The starting design was a nanobody, a single antibody domain, set against the 50S ribosomal protein L25 of an Alphaproteobacteria bacterium.

Target sequence: MSEIKFNSNLRENAGKGAARACRREGRIPAVIYGGKKDAVNISLHPVELEKALDLADFYKSVITVSVNGKNEKVICKDVQFHPVSDMPIHVDFLRK

Starting nanobody: QVQLVESGGGLVQAGGTLKLSCAASGSISGLNGMAWYRQAPGKQRELVASIYRGGDALYADSVKGRFTISKDNAENTLYLRMNSLKPEDTAVYYCKARRIRGRRIYNYWGQGTQVTVSS

Predicted structure:
């Protein structure tokens, strides 16, 4: 049984400029939403995301995302891939 | 559907160089990404490097600056050039390919090639 966990950092700003800045820093922008709570903008480590994508049933797995030391249980709703490079560029997480 | 065969492993002294190859049974130009993983005795398999279809590469911190991942679409071959090898790099190295079809992620693994770095 594989357990998927992401370490993440909060992103204070949202929008296209903040997401682009996140990627320039070598991180993957993501959002956690749902669960009757406010959405949280975060950044992920690319190596952690690559390891997770290499697991079978990634989109059906329950994932733990650590945000400032507090764990959130989520599922991955979507991964956006760059249409030319196939690099992941954004991740949507839905709270369980 | 995609068969992967690694070669180029062996015994090498610390500080040495080795180049691994991974031959694919079909075209790699349509694969969404390829990677090298390694597994040392008693440890979990870990990502070493990934290369995306567009050619961009991602490296684990432990190998940055020492290893170079590359591919040759015409020869359907993935490479890992390993410089400045350390005993800690001793492991079985596995080639891995990814194909993405919508929400399905297909992973293909090779059988592995042993790399041993003597002190």
């Amino acid at each position: 049984m594989s357990e998927i966990k992401f370490n993440s950092n909060l992103r204070e700003n949202a929008g296209k400029g903040a997401a682009r800045a996140c990627r320039r820093e070598g991180r993957i922008p993501a959002v956690i939403y749902g669960g009757k709570k406010d959405a949280v903008n975060i950044s992920l480590h690319p190596v952690e995301l690559e390891k997770a994508l290499d697991l079978a049933d990634f989109y059906k797995s329950v994932i733990t995302v650590s945000v400032n030391g507090k764990n959130e249980k989520v599922i991955c709703k979507d991964v956006q891939f760059h249409p030319v490079s196939d690099m992941p560029i954004h991740v949507d997480f839905l709270r369980k | 559907q995609v068969q992967l065969v690694e070669s180029g492993g062996g015994l090498v002294q610390a500080g040495g160089t080795l180049k691994l190859s991974c031959a694919a049974s079909g075209s790699i130009s349509g694969l969404n990404g390829m990677a090298w993983y390694r597994q040392a005795p008693g440890k979990q398999r870990e990502l070493v490097a990934s290369i995306y279809r567009g050619g961009d590469a991602l490296y684990a911190d432990s190998v940055k600056g020492r290893f170079t991942i590359s591919k040759d679409n015409a020869e359907n071959t993935l490479y890992l050039r390993m410089n400045s090898l350390k005993p800690e790099d001793t492991a079985v190295y596995y080639c891995k390919a990814r194909r993405i079809r919508g929400r399905r992620i297909y992973n293909y693994w090779g059988q592995g090639t042993q790399v041993t770095v003597s002190s």

Residues are numbered sequentially along each chain, without an antibody numbering scheme. Every structure and binding change described here was predicted by computation, and none was confirmed by measurement.

The nanobody sat across a target helix and a nearby loop. Its Tyr37, Lys96, Arg98 and Asn107 gathered around the helix's Asp54, while its Leu47 and Leu58 lay against the same helix. Its Asn32 and Arg53 met the loop's Asp86, and its CDR3 reached the target's Tyr59 and Phe81. Each candidate was built on, and compared with, the best design so far, which we will call the template.

## Candidate 1: Arg98→Phe

For binding to the target, Arg98→Phe was predicted to be severely detrimental. This CDR3 arginine had formed salt bridges with the target's Glu50 and Asp54, hydrogen-bonded to the Glu50 backbone and rested against Leu53. With phenylalanine, no reliable binding pose emerged, probably because an uncharged ring cannot partner two carboxylates.

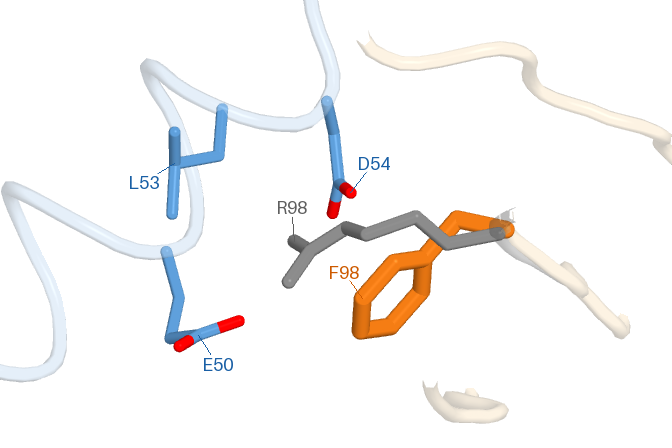
Arg98→Phe overlaid on the earlier pose, with the old side chain gray, the new one orange, and target Glu50, Leu53 and Asp54 blue. In every panel, a dashed line is a polar contact in that particular model; the text follows the consensus of the predictions, so the two can differ.

## Candidate 2: Gly54→Tyr

The Gly54→Tyr variant was modelled as binding far less tightly than the template. In CDR2, the glycine had made a backbone-to-backbone hydrogen bond with the target's Ser85. The variant could not be placed with confidence, suggesting that this close approach leaves little room for a large side chain.

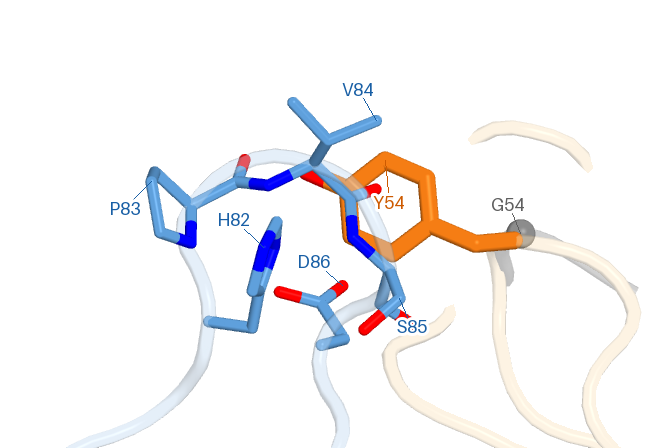
Gly54→Tyr overlaid on the earlier pose, beside target residues His82 through Asp86.

## Candidate 3: Asn32→Arg and Arg103→Lys

With Asn32→Arg and Arg103→Lys, the binder's predicted affinity fell sharply. Asn32, in CDR1, had hydrogen-bonded to the target's Asp86. Arg103, in CDR3, had leaned on the target's Tyr59 and bonded to the Lys77 backbone. No dependable pose remained, and this pair alone could not tell us which substitution was responsible.

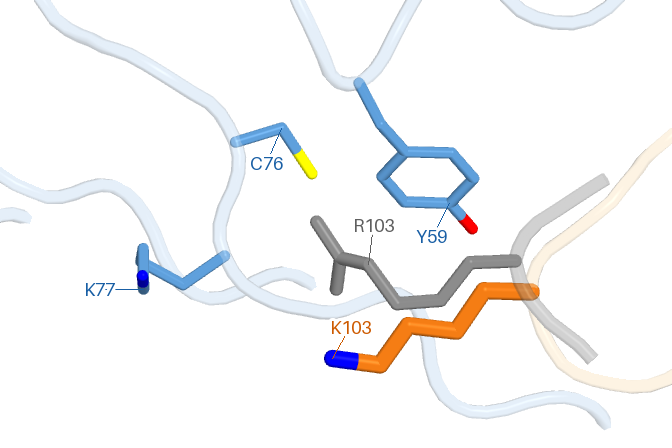
Arg103→Lys with target Tyr59, Cys76 and Lys77.

## Candidate 4: Asn32→Phe and Gly54→Arg

Together, Asn32→Phe and Gly54→Arg were predicted to be highly detrimental. Both put bulk where small residues had met the target's Ser85 and Asp86, and phenylalanine also lacks asparagine's hydrogen-bonding amide. Either change might explain why the complex had no convincing arrangement.

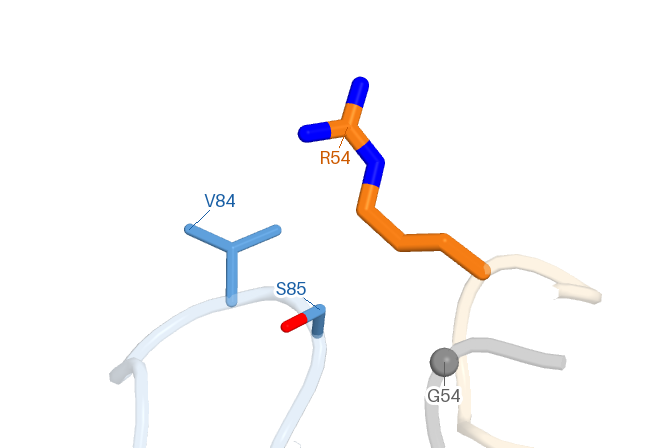
Gly54→Arg with target Val84 and Ser85.

## Candidate 5: Asn32→Tyr and Tyr52→Gln

The variant carrying Asn32→Tyr and Tyr52→Gln was expected to bind much more weakly than the template. The CDR2 tyrosine had hydrogen-bonded to the target's Glu50 while covering Met87 and Pro88. Glutamine offers no such flat surface, and a ring at position 32 may have crowded the target's Asp86. The pose became uncertain, leaving both explanations open.

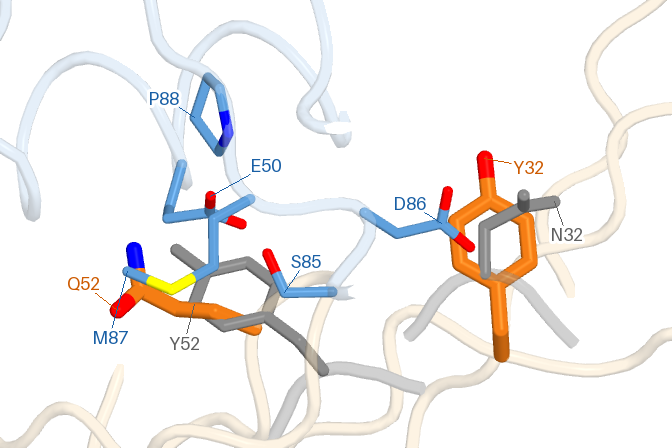
Tyr52→Gln and Asn32→Tyr overlaid on the earlier pose, near target Glu50 and Ser85 through Pro88.

## Candidate 6: Arg98→Tyr

When the binder carried Arg98→Tyr, its computed affinity dropped steeply. Again there was no trustworthy pose. Tyrosine can donate a hydrogen bond, but that apparently could not replace a positive charge between the target's Glu50 and Asp54.

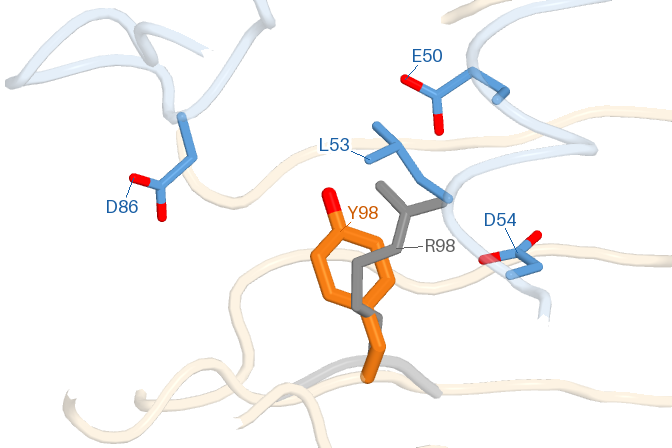
Arg98→Tyr overlaid on the earlier pose, with target Glu50, Leu53, Asp54 and Asp86.

## Candidate 7: Asp56→Asn

For binding, Asp56→Asn was predicted to be beneficial. Both residues lay against the target's Met87 from CDR2, so the contacts did not explain the gain. One plausible reason is that the binder shed a negative charge facing an acidic surface. This candidate became the template.

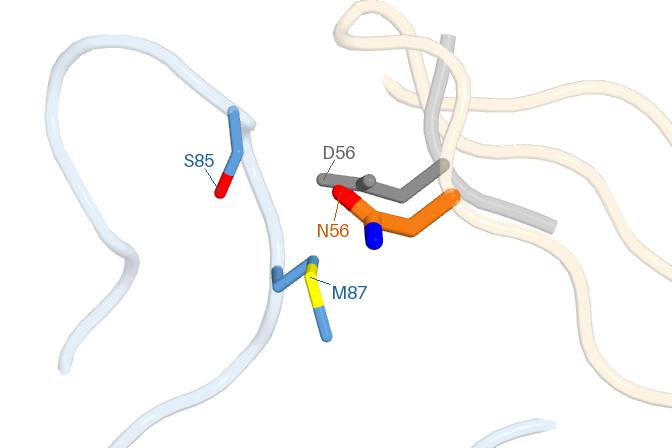
Asp56→Asn with target Ser85 and Met87.

## Candidate 8: Asn32→Lys and Tyr52→Trp

The variant with Asn32→Lys and Tyr52→Trp was modelled as binding far less tightly than the template. Lys32 made a salt bridge with the target's Asp86 but gave up the asparagine's hydrogen bond to that residue's backbone. Trp52 added contact with Asp86 but lost the hydrogen bond to Glu50. The binder's Arg53 also lost its bond to the target's Pro83 backbone. Added contacts apparently did not repay those losses.

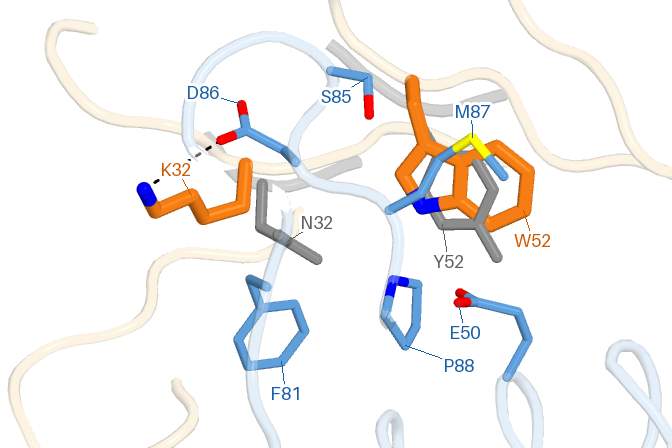
Tyr52→Trp and Asn32→Lys with target Glu50, Phe81 and Ser85 through Pro88.

## Candidate 9: Asn32→Lys

With Asn32→Lys alone, predicted affinity fell a long way. The salt bridge to the target's Asp86 formed again, and the binder's Arg53 gained contact with Ser85, but the hydrogen bonds to the target's Asp86 and Pro83 backbones disappeared. This loop seems to prefer a short, well-placed amide over a longer side chain, even one of complementary charge.

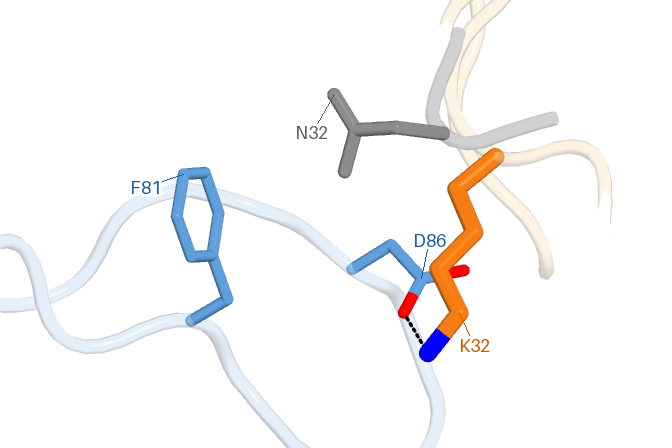
Asn32→Lys with target Phe81 and Asp86.

## Candidate 10: Tyr52→Trp

By itself, Tyr52→Trp was predicted to be detrimental. The larger ring kept the target's Met87 and Pro88 and reached Asp86, but no longer touched or hydrogen-bonded to Glu50. The binder's Ser50 and Arg98 picked up contacts with that glutamate, which apparently did not compensate.

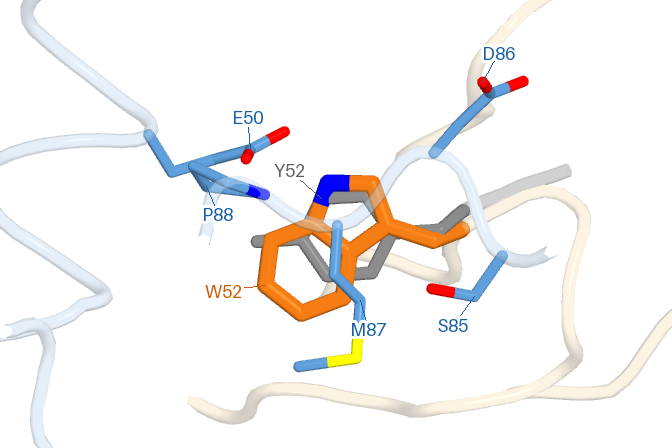
Tyr52→Trp with target Glu50 and Ser85 through Pro88.

## Candidate 11: Gly102→Arg

The Gly102→Arg variant was expected to bind more tightly than the template. The CDR3 glycine had only grazed the target's Tyr59, and the arginine found no lasting partner, although the binder's Arg98 gained packing against the target's Asp54. The benefit may have been indirect, through loop shape or overall charge. This became the template, with Asn56 retained.

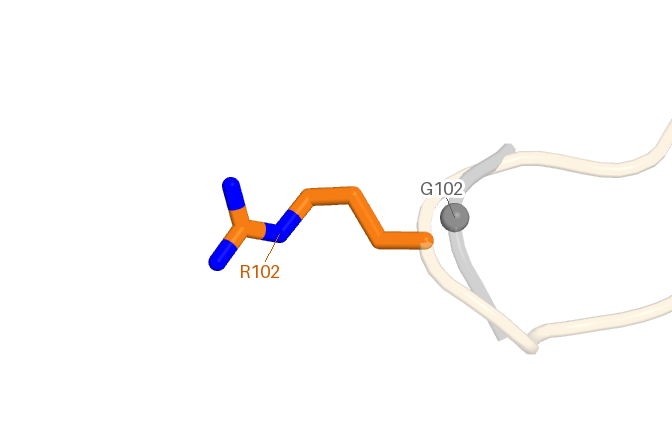
Gly102→Arg, with no target residue near enough to draw.

## Candidate 12: Leu31→Pro and Arg53→Lys

When the binder carried Leu31→Pro and Arg53→Lys, its computed affinity fell. Position 31, in CDR1, hardly met the target's Asp86 either way, and Lys53, in CDR2, preserved the salt bridge to it. However, the binder's Asn32 lost its hydrogen bond to the Asp86 backbone. Proline may have reshaped CDR1, but the two substitutions were not separated.

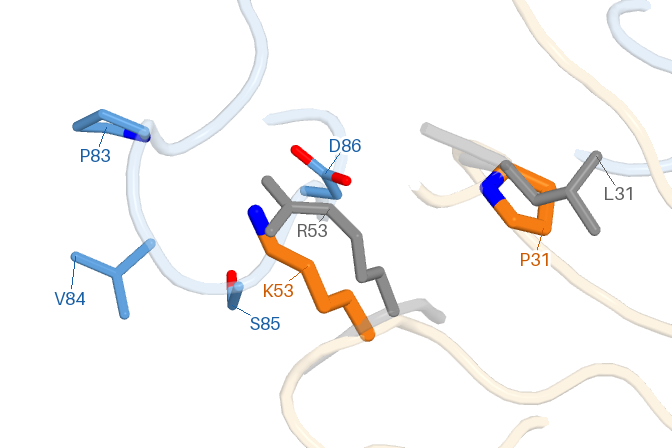
Arg53→Lys and Leu31→Pro with target Pro83 through Asp86.

## Candidate 13: Arg103→Lys

For binding, Arg103→Lys was predicted to be neutral, so the template stayed. Lysine kept the contact with the target's Tyr59 and the hydrogen bond to the Lys77 backbone, losing the one to Cys76. That tolerance suggests Asn32→Arg was the greater problem in candidate 3, although the template had since changed.

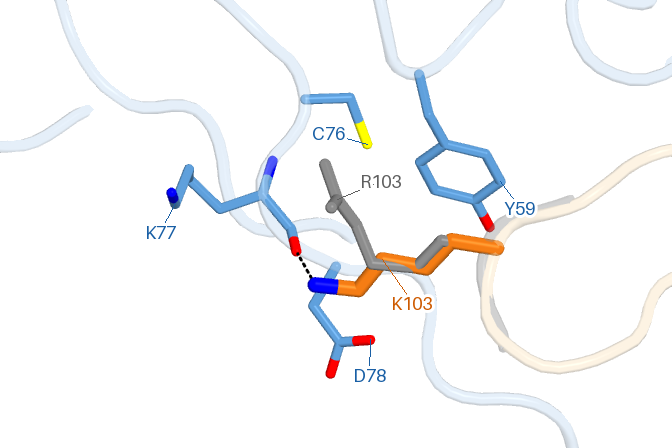
Arg103→Lys with target Tyr59, Cys76, Lys77 and Asp78.

## Candidate 14: Arg53→Trp and Lys96→Tyr

The variant with Arg53→Trp and Lys96→Tyr was modelled as a far weaker binder than the template. Arg53 had paired with the target's Asp86, and Lys96, in CDR3, with the target's Asp54. Exchanging both charges for aromatic rings left no credible pose. The lost salt bridges are a likely cause, though their separate contributions remained unknown.

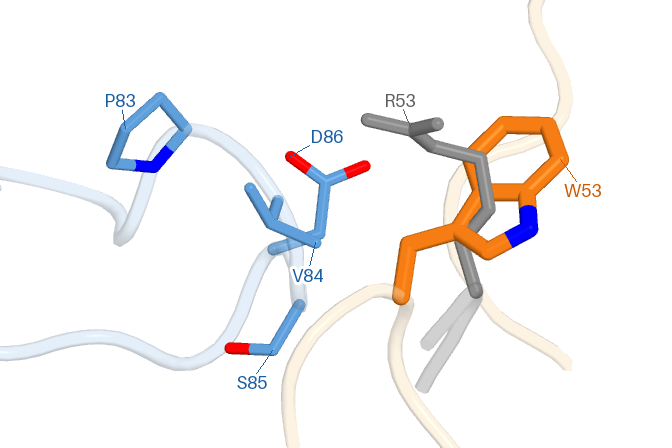
Arg53→Trp overlaid on the earlier pose, beside target Pro83 through Asp86.

## Candidate 15: Tyr52→Trp and Asn107→Leu

With Tyr52→Trp and Asn107→Leu, predicted affinity rose greatly. In CDR3, Leu107 traded a hydrogen bond to the target's Asp54 backbone for packing against Asp54, Leu55 and Ala56, a stretch where a nonpolar side chain plausibly fits well. This time Trp52 kept the hydrogen bond to the target's Glu50 while covering Asp86, Met87 and Pro88. Elsewhere, the binder's Asn32 gained a hydrogen bond to Asp86 and its Leu58 met Val47, while its Arg98 lost some packing on Asp54.

Tryptophan alone had fared worse on an earlier template, which makes leucine tempting to credit. But leucine was never tried alone, so the gain belongs to the pair. Both entered the template.

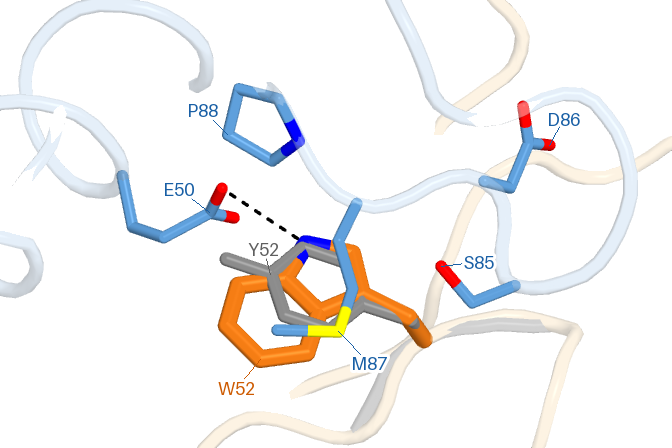
Tyr52→Trp with target Glu50 and Ser85 through Pro88.

## Candidate 16: Tyr59→Pro

The binder's Tyr59→Pro substitution was predicted to be neutral and was not kept. Both residues merely brushed the target's Val47 from CDR2, so there was probably little to lose. The binder's Arg53 gained a hydrogen bond to the target's Pro83 backbone without evident benefit.

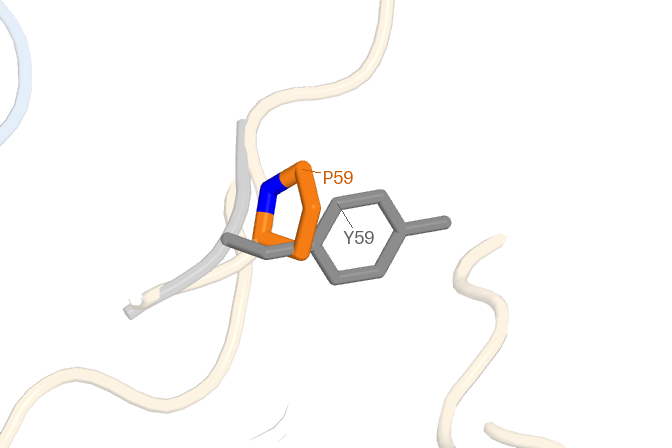
The binder's Tyr59→Pro, with no target residue close enough to show.

## Candidate 17: Arg104→Leu

The Arg104→Leu variant was expected to bind about as tightly as the template, which was retained. This CDR3 arginine had scarcely reached the target's Tyr59, and leucine made no persistent contact. Its positive charge seemed dispensable.

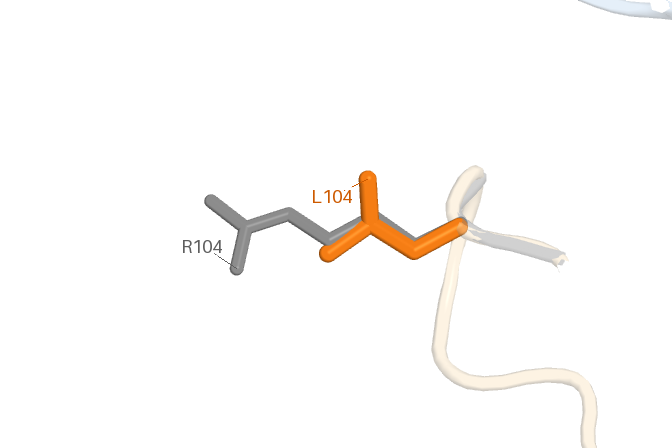
Arg104→Leu, with no target residue within drawing range.

## Candidate 18: Arg103→Lys

With Arg103→Lys on the current template, computed affinity held steady. Lysine lost hydrogen bonds to the target's Tyr59 and Cys76 backbones but kept the Lys77 bond and the packing on Tyr59. The binder's Arg53 also gained a bond to the target's Pro83 backbone. Arginine stayed, though its extra bonds appeared to add little.

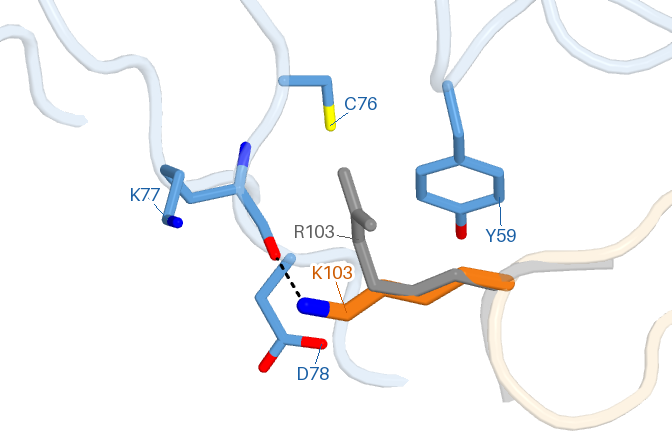
Arg103→Lys with target Tyr59 and Cys76 through Asp78.

## Candidate 19: Arg103→Trp

For binding, Arg103→Trp was predicted to be neutral, leaving the template unchanged. Tryptophan gave up the arginine's backbone hydrogen bonds, made one to the target's Asp78, and still lay against the target's Tyr59. That packing, shared by arginine, lysine and tryptophan, may matter more here than charge.

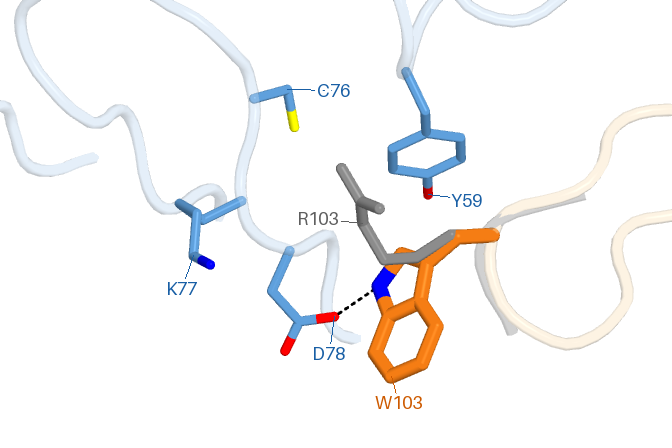
Arg103→Trp with target Tyr59, Cys76, Lys77 and Asp78.

## The final design and what the target wants

The best design overall was candidate 15, carrying Tyr52→Trp, Asp56→Asn, Gly102→Arg and Asn107→Leu. It had a confidently modelled interface and was predicted to bind far better than the starting nanobody.

Final nanobody: QVQLVESGGGLVQAGGTLKLSCAASGSISGLNGMAWYRQAPGKQRELVASIWRGGNALYADSVKGRFTISKDNAENTLYLRMNSLKPEDTAVYYCKARRIRRRRIYLYWGQGTQVTVSS

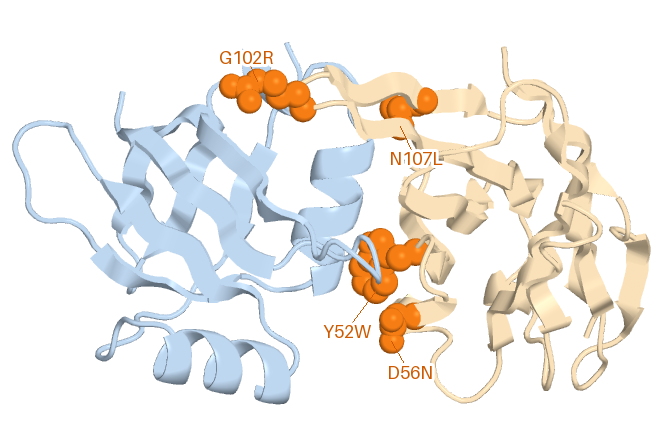
The final complex, with the target pale blue, the binder pale orange and the substituted side chains as orange spheres.

The predictions favored positive charge placed directly against the target's acids: binder Arg98 between Glu50 and Asp54 and, on less direct evidence, Lys96 at Asp54 and Arg53 at Asp86. Against the target's Ser85 and Asp86, they favored small binder residues that reach the backbone, namely Gly54 and Asn32. Beside the target's Met87, they preferred neutral Asn56 to aspartate.

Around that polar core, they favored an aromatic binder residue at 52 that covers the target's Met87 and Pro88 while still bonding to Glu50. Tryptophan was favored there only in a design that also placed Leu107 against the target's Leu55 and Ala56. Binder Arg102 helped without a steady contact, while binder positions 59, 103 and 104 tolerated the changes tried.

The predictions argued against aromatic rings at binder position 98, against larger side chains at 32 and 54, and against trading a close backbone hydrogen bond for a salt bridge at the target's Asp86.